Q: One face of profilin, here from land plants, sets hydrophobic side chains on an exposed strand among basic and acidic ones. How can a small helical binder cover the greasy part without leaving the charges unpaired? These are the two chains to start from.
Target, profilin: MSWNAYVDDHLMAPFATGDTLTAAGIIGIDDQAMWAYSSKFPEMKPQEVKDIINAFEDSGPLAEKGLFLGGVKYLVVQGDPGVVIRGKKTQGGVTIKKTNMCLIIGLYDDPVTGGQCNSVVEKIGDYLCEQGF
Starting binder, 81 residues: MNKLYKVFEEAIKNKDVKKLEELKEIFRELLDEDDAENLIDIIDVAIELFKDEKEFKKAYKYFRKTGEKRFESLGKKYGLQ

Co-folded model of the target and the binder:
């Protein structure tokens, strides 16, 4: 299965409600490059990618300053150290799941819930971990 | 800043929207634009989450975990107790 298929066919698949994530993407950790992304995924700034990767080792800076994707600020509201970061803005949010090799990112806006986003992003991330990624 | 943190934290815990809106004005007066905006963003997100008890409880636990240290740092920066 291609990296684009993980985004287009799995992360962006409609929920039972008929709604989808707003955008989804996969970023390689070592190369800090987009491996795949949906059409509405924001253009990530290099420093934003670096800050996210570092946050899995030390969450302090993002907790203090906020999490940024494409210049859009999210407040970190949940997470498991080294595993997942969950951010919130008004009427939307983001889930970032870390595997050994990549970051799986889902962005949502109302009426999609953080729970729906967490579920699909973490499911795909867990699957990729099982495959050795 | 300890007293201000306690007022802030209790207002979130009790879902006291009126107090939180009042605190925004206090933060704008007391802190620089960036620090005030960070606390105001927390207030705005918290108020949105009040309508979803499950998500609020998760976020509140995380806010408590980080909040005391945040206000301690602000107190040192602005010379406030």
């Amino acid at each position: 299965m291609s990296w684009n298929a993980y985004v287009d066919d799995h992360l962006m698949a409609p929920f039972a409600t008929g709604d989808t994530l707003t955008a989804a993407g996969i970023i390689g950790i070592d190369d800090q490059a987009m491996w795949a992304y949906s059409s509405k995924f924001p253009e990530m700034k290099p420093q934003e990618v670096k800050d996210i990767i570092n946050a899995f080792e030390d969450s302090g800076p993002l907790a203090e300053k906020g999490l940024f994707l494409g210049g859009v600020k999210y407040l970190v509201v949940q997470g498991d150290p080294g595993v997942v970061i969950r951010g919130k803005k008004t009427q939307g949010g983001v889930t970032i799941k870390k595997t050994n090799m990549c970051l799986i990112i889902g962005l949502y806006d109302d009426p999609v819930t953080g729970g729906q986003c967490n579920s699909v992003v973490e499911k795909i991330g867990d699957y990729l971990c099982e495959q050795g990624f | 800043m300890n007293k201000l943190y306690k007022v802030f934290e209790e207002a979130i815990k009790n879902k006291d929207v009126k107090k939180l809106e009042e605190l925004k004005e206090i933060f704008r007066e007391l802190l620089d634009e960036d620090d005030a905006e960070n606390l105001i963003d927390i207030i705005d997100v918290a108020i949105e989450l009040f309508k979803d008890e499950k998500e609020f409880k998760k976020a509140y636990k995380y806010f408590r975990k980080t909040g005391e240290k945040r206000f301690e740092s602000l107190g040192k920066k602005y010379g406030l107790q």

A: It has to do two jobs at once. On the target, Leu75, Val76 and Val77 offer hydrophobic surface, while Lys73, Arg86, Lys88 and Lys89 bring positive charge and Glu64 and Asp110 bring negative charge. Exposed backbone around Ala63 and Glu64 can also take hydrogen bonds. The structures and the effects described here are all computed; none comes from a binding experiment. The starting design has no pose that the prediction trusts, so its own contacts can't be described.

Q: Take E48D first, on the binder's helix 3. It keeps the acid and shortens the side chain.

A: This design is predicted to bind better than the start, and Asp48 is carried forward. Asp48 forms a salt bridge with the target's Lys88, packs against Thr90 and hydrogen-bonds to the backbone of Gln91. The target's Asp110 lies close by with the same charge, a possible cost. An acid beside a lysine is a sensible match, though with no trusted earlier pose the gain can't be traced to particular contacts.

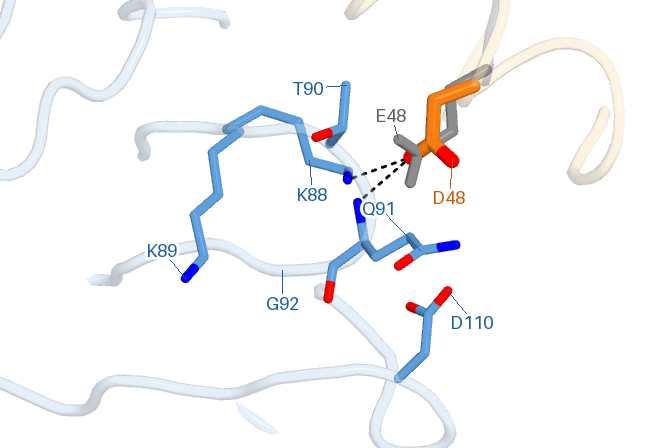
Close-up of E48D, with the old side chain in gray, the new one in orange and the target's Lys88, Lys89, Thr90, Gln91, Gly92 and Asp110 in blue. The close-ups each come from a single predicted structure, whose polar contacts are dashed; some don't hold up in repeat predictions, and the text doesn't count them.

Q: Now four substitutions together: I42A + K51H on helix 3 and Y62D + R70Y on helix 4.

A: Predicted affinity is far lower, so the working design keeps its original residues at all four positions. There, Ile42 packs on the target's Leu75, Lys51 pairs with Asp110, Tyr62 covers Val76, Val77 and Gln78, and Arg70 hydrogen-bonds to the backbone of Ala63. The new design has no reliable pose to compare. Trading an aromatic ring for a charged Asp at a hydrophobic patch probably hurts, but the four effects can't be separated.

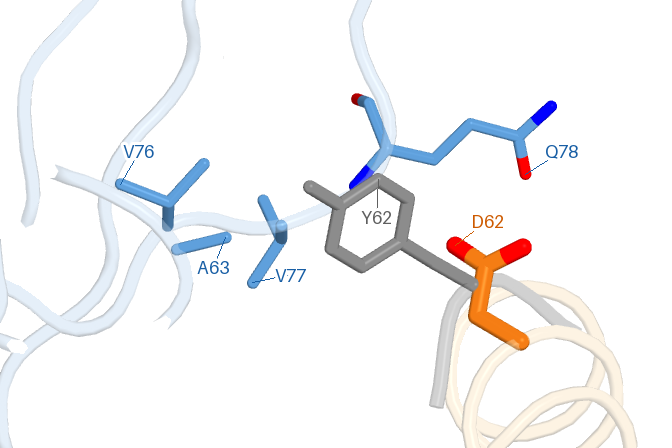
Close-up of Y62D beside the target's Ala63, Val76, Val77 and Gln78.

Q: What about I42K + F63L, which puts a charge on helix 3 and a smaller hydrophobic residue on helix 4?

A: The predicted effect is negative, and neither substitution is kept. In the working design Ile42 packs on the target's Leu75, while Phe63 holds no steady contact with the target. The pose of the new design is too uncertain to show where Lys42 and Leu63 go, so the contacts leave the cause open.

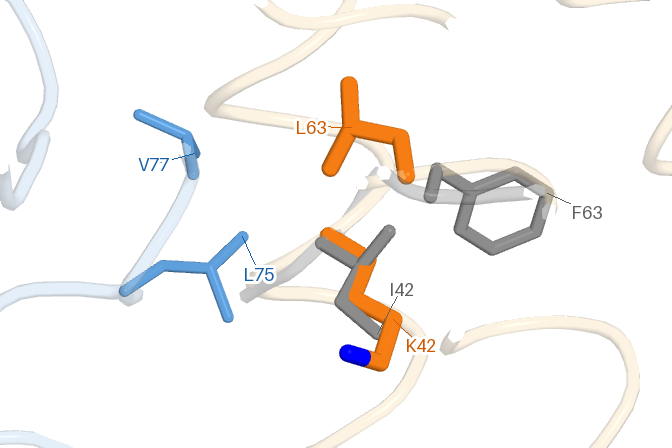
Close-up of I42K and F63L, with the target's Leu75 and Val77.

Q: Suppose the same two come with two more: I42K + A46I + F63L + R70Q.

A: That design is predicted to bind far better, and all four substitutions enter the working design. Lys42 now hydrogen-bonds to the backbone of the target's Ala63 and Glu64 and still packs on Leu75. Leu63 also packs on Leu75, Ile46 only grazes it, and Gln70 rests against Glu64 in place of Arg70's hydrogen bond to the Ala63 backbone. Elsewhere, the binder's Glu55 gains a salt bridge with Arg86. Since I42K + F63L alone does worse, the benefit depends on adding A46I and R70Q, perhaps because Ile46 brings more hydrophobic surface, but nothing here separates those two.

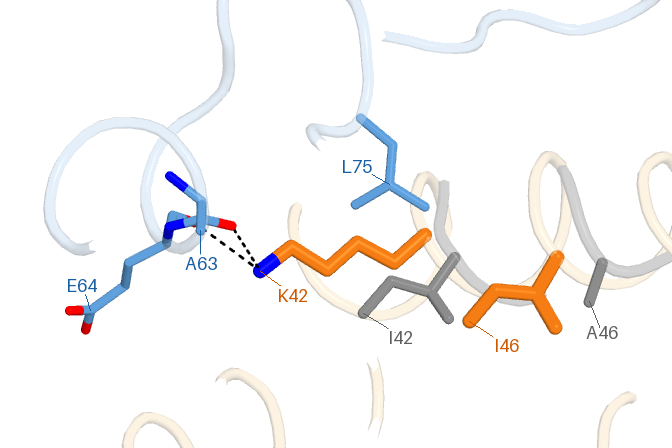
Close-up of I42K and A46I near the target's Ala63, Glu64 and Leu75.

Q: N38H, near the start of helix 3, swaps a small amide for an imidazole ring.

A: It is a far poorer predicted binder, and Asn38 stays. Asn38 hydrogen-bonds to the backbone of the target's Glu64. His38 does that too, and adds a bond to the Ala63 backbone and contacts with Glu64, Lys65 and Lys73. Yet Lys42 loses both of its backbone hydrogen bonds, and Glu55 loses its salt bridge with Arg86. The bulkier ring may be crowding Lys42 out, though a drop this large isn't fully explained by the contacts.

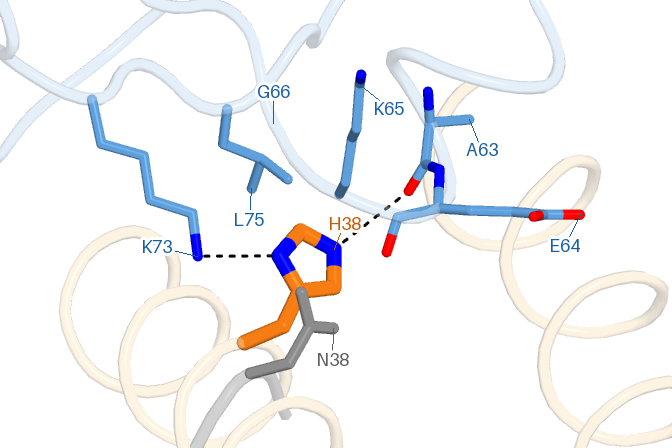
Close-up of N38H, with the target's Ala63, Glu64, Lys65, Gly66, Lys73 and Leu75.

Q: And Y62N on helix 4, tried alone?

A: Y62N is predicted to impair binding severely, so Tyr62 remains. Tyr62 hydrogen-bonds to the target's Ser59 and spreads over Ala63, Val76, Val77, Gln78 and Gly79. Asn62 keeps only Val77 from that packing and gains a hydrogen bond to the backbone of Val76. The likely reason is lost aromatic surface, which a small polar amide can't replace.

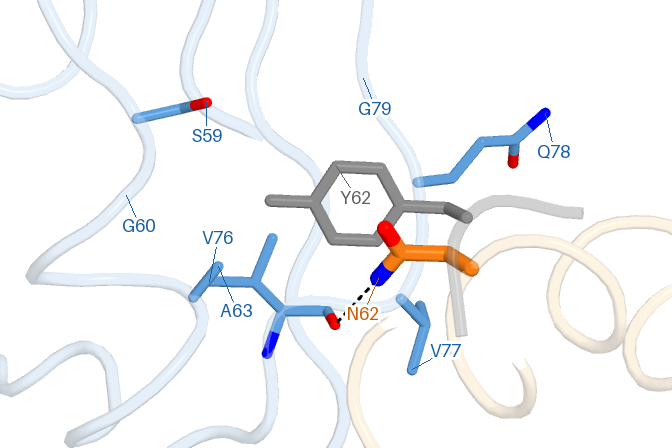
Close-up of Y62N among the target's Ser59, Gly60, Ala63, Val76, Val77, Gln78 and Gly79.

Q: L49F, on helix 3, exchanges one hydrophobic side chain for a larger, aromatic one.

A: Predicted affinity is higher, and Phe49 joins the working design. Leu49 packs on the target's Lys88 alone, whereas Phe49 reaches both Lys88 and Val77, plausibly because it is larger. Around it, Ile46 settles onto Leu75 and Leu63 adds contact with Val77. Glu55 gives up its salt bridge with Arg86 and hydrogen-bonds to Asn118 instead.

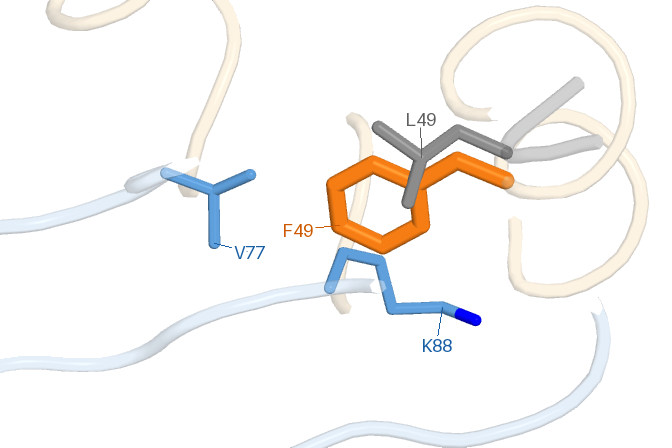
Close-up of L49F, with the target's Val77 and Lys88.

Q: Next, E9D on helix 1 together with S73K on helix 4.

A: The pair is predicted to improve binding, and both are carried forward. Position 9 makes no steady contact with the target before or after. Ser73 makes none either, but Lys73 of the binder forms a salt bridge with the target's Glu64. That pairing of opposite charges is the likelier source of the gain, although the two substitutions aren't tested apart.

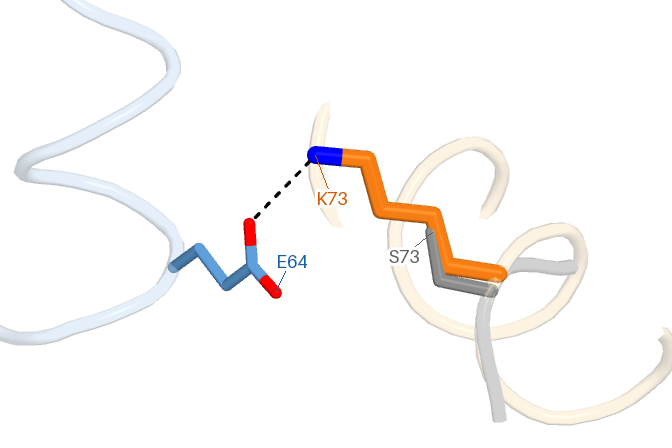
Close-up of S73K beside the target's Glu64.

Q: Position 48 again: D48Y replaces the acid with an aromatic residue.

A: This is a poorer predicted binder, and Asp48 stays. The binder takes up a different pose, in which Tyr48 hydrogen-bonds to the backbone of the target's Gly66 and packs on Lys73 and Leu75. Gone are Asp48's salt bridge with Lys88 and its contacts at Thr90 and Gln91. Tyrosine has no negative charge to offer Lys88, which may be why the original arrangement isn't held.

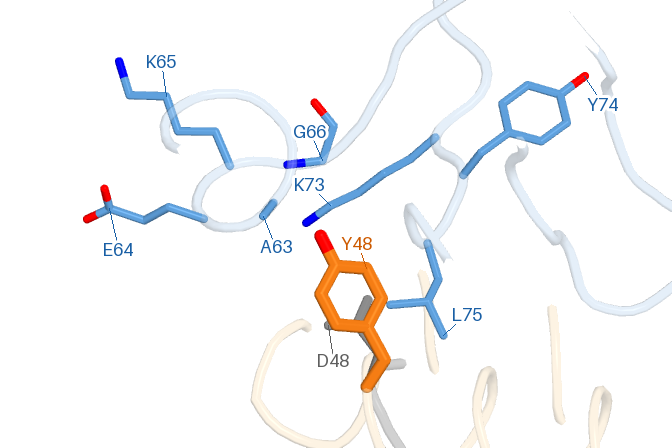
Close-up of D48Y, the old binder laid onto the new pose, with the target's Ala63, Glu64, Lys65, Gly66, Lys73, Tyr74 and Leu75.

Q: Consider N38E + Y62N, one substitution on each of helices 3 and 4.

A: Predicted affinity is much lower, and the working design is unchanged. Without a trustworthy pose, no new contacts can be read. What is at stake is Asn38's hydrogen bond to the Glu64 backbone and Tyr62's broad packing. Y62N alone already has a large negative predicted effect, so loss of the ring may account for much of this one; N38E's share is unknown.

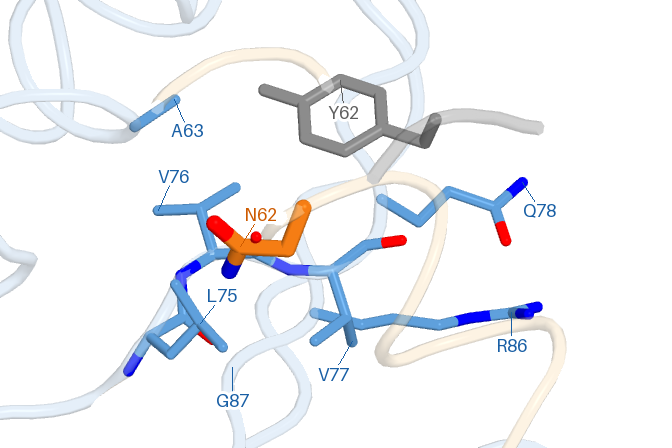
Close-up of Y62N, the variant laid onto the earlier design's pose, with the target's Ala63, Leu75, Val76, Val77, Gln78, Arg86 and Gly87.

Q: E55L, on helix 4, turns an acid into a hydrophobic residue.

A: The design is predicted to bind far worse, and Glu55 is retained. Glu55 packs against the target's Gly114 and Gly115 and hydrogen-bonds to Asn118. With Leu55 the binder shifts to another pose, where that residue packs on Trp35 and Met101. Leucine can't hydrogen-bond to Asn118 through its side chain, which may help to loosen the original pose.

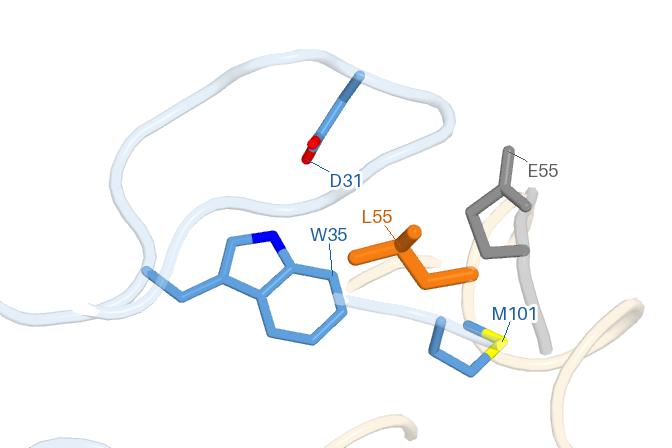
Close-up of E55L, the old binder laid onto the new pose, with the target's Asp31, Trp35 and Met101.

Q: Four at once: D48T on helix 3, and E55K + A59S + K73Y on helix 4.

A: Together they are predicted to impair binding badly, and none is kept. The working design has Asp48 paired with the target's Lys88, Glu55 at Gly114, Gly115 and Asn118, Ala59 on Val77, and the binder's Lys73 paired with Glu64. The variant has no dependable pose. Two salt-bridging side chains lose their charge, a reasonable suspect, but no single substitution can be blamed.

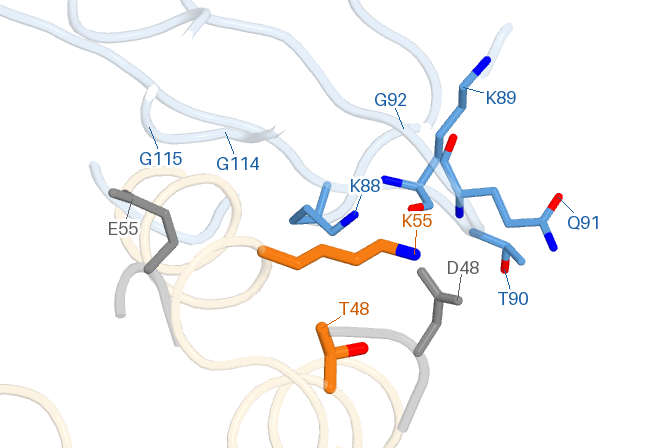
Close-up of D48T and E55K, the variant laid onto the earlier design's pose, with the target's Lys88, Lys89, Thr90, Gln91, Gly92, Gly114 and Gly115.

Q: I46F, on helix 3, enlarges a hydrophobic side chain.

A: The predicted effect is strongly negative, so Ile46 stays. Ile46 packs on the target's Leu75; Phe46 finds no steady contact at all. Lys42 also loses its hydrogen bond to the Glu64 backbone, and Tyr62 its contact with Gly79. The ring is probably too large for this spot.

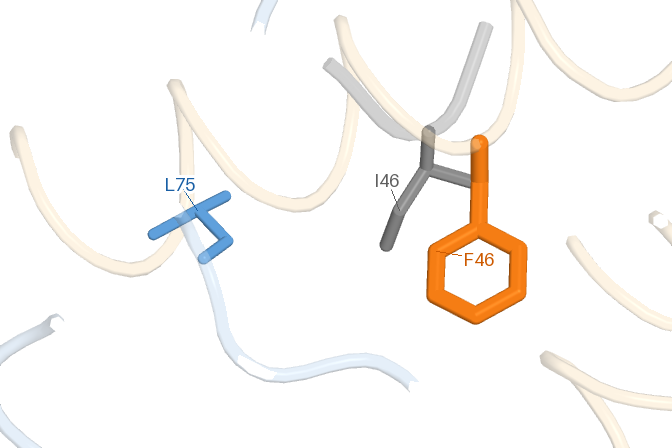
Close-up of I46F, with the target's Leu75.

Q: K42T, also on helix 3, gives a shorter, uncharged side chain.

A: K42T is predicted to bind worse, and Lys42 is kept. Thr42 still packs on the target's Leu75 but loses the hydrogen bonds to the backbone of Ala63 and Glu64, probably because it is too short. Nearby, Asn38 switches from the Glu64 backbone to the target's Lys73, and Asp41 loses its salt bridge with that same lysine.

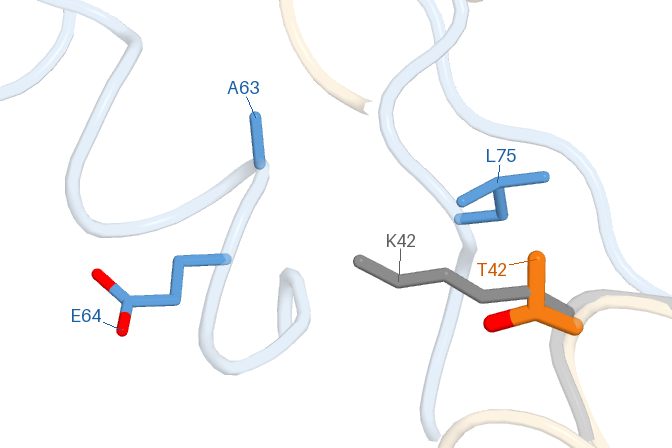
Close-up of K42T, with the target's Ala63, Glu64 and Leu75.

Q: V45I + L63V makes one hydrophobic side chain larger and another smaller.

A: Predicted affinity falls steeply, and both original residues remain. Val45 packs on the target's Leu75, Lys88 and Lys89, and Leu63 on Leu75 and Val77. No clear pose emerges for the variant. The change in size at closely packed positions may matter, but the contacts don't show which substitution does the harm.

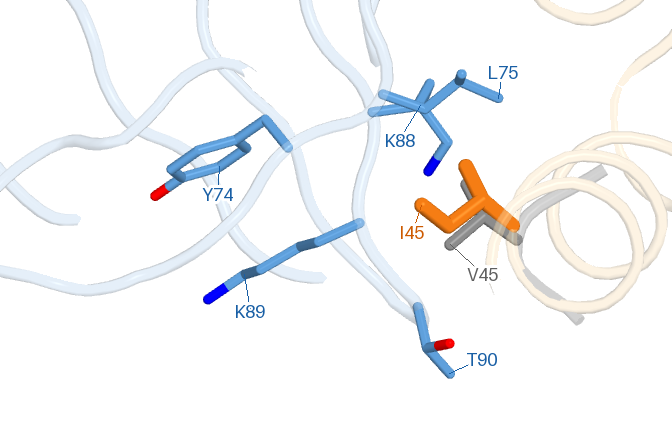
Close-up of V45I, the variant laid onto the earlier design's pose, with the target's Tyr74, Leu75, Lys88, Lys89 and Thr90.

Q: D48E restores the longer acid at position 48.

A: It is a much poorer predicted binder, and Asp48 stays. Asp48's contacts with Lys88, Thr90 and Gln91 have no readable counterpart, as the pose with Glu48 is unreliable. Because the charge is unchanged, the extra length is the likely problem.

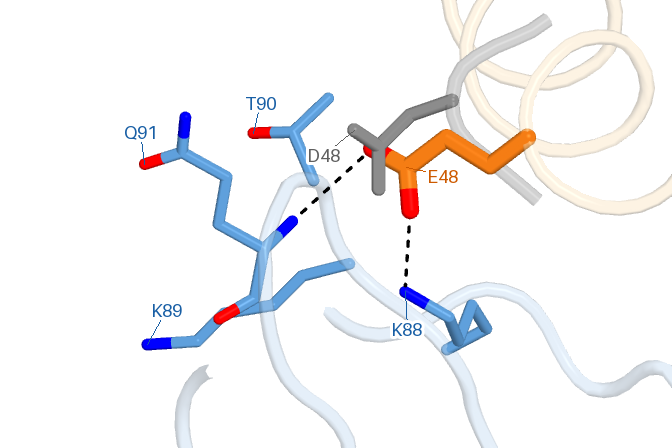
Close-up of D48E, with the target's Lys88, Lys89, Thr90 and Gln91.

Q: E55R reverses the charge at position 55.

A: Binding is predicted to be far worse, and Glu55 is kept. The binder again adopts a different pose, with Arg55 in a salt bridge with the target's Asp31 and packed on Trp35, away from Gly114, Gly115 and Asn118. The positive charge may favor that acidic partner over the original site.

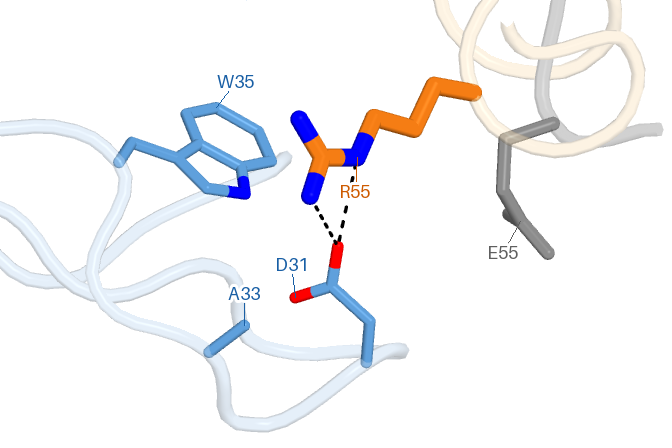
Close-up of E55R, the old binder laid onto the new pose, with the target's Asp31, Ala33 and Trp35.

Q: K51H + K73H puts histidine in place of a lysine on each of helices 3 and 4.

A: The pair has a large negative predicted effect, and both lysines stay. In the working design Lys51 pairs with the target's Asp110, and the binder's Lys73 with Glu64. The variant's pose can't be trusted. Histidine is mostly uncharged near neutral pH, so both salt bridges probably weaken, though the two effects aren't separated.

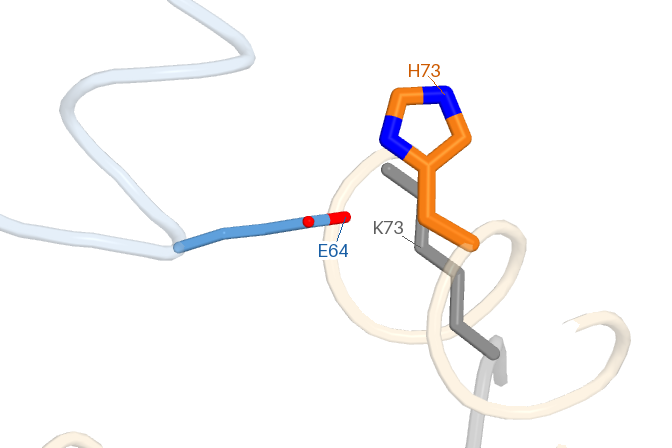
Close-up of K73H beside the target's Glu64.

Q: Which design stands as the best, then?

A: It is the one carrying E9D + I42K + A46I + E48D + L49F + F63L + R70Q + S73K, predicted to bind far better than the start and with a confident modelled interface.
Best design: MNKLYKVFDEAIKNKDVKKLEELKEIFRELLDEDDAENLIDKIDVIIDFFKDEKEFKKAYKYLRKTGEKQFEKLGKKYGLQ

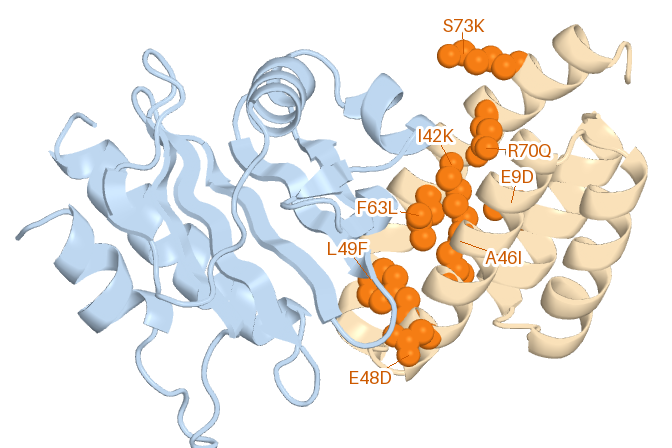
The whole complex, with the target in pale blue, the binder in pale orange and the side chains that differ from the start as orange spheres.

Q: What does this target want from a binder?

A: The predictions favor a hydrophobic center with well-placed charges around it. Tyr62 is the clearest anchor: it covers the strand around Val76 and Val77, and every design that replaces it with Asn or Asp is predicted to do far worse. Phe49 is favored over Leu, yet more bulk isn't always welcome, since Phe fails at position 46, where Ile suits Leu75. Val45 and Leu63 also pack here and are best left alone, although they are changed only together.

Among the polar positions, 48 calls for a short acid facing Lys88; Glu, with the same charge, is predicted to be much worse. Position 55 favors Glu, as both Leu and Arg go with a shifted pose. Lys42 has the reach to hydrogen-bond to the backbone of Ala63 and Glu64, and Asn38 is preferred to His. Lysines at 51 and 73 match Asp110 and Glu64, with the caution that their replacements are tested only in combination.

What the predictions warn against is losing the aromatic ring at 62, oversizing position 46, and removing or reversing the charge at 48 or 55. They also show that new contacts alone don't guarantee a gain: N38H adds several and is still predicted to bind far worse.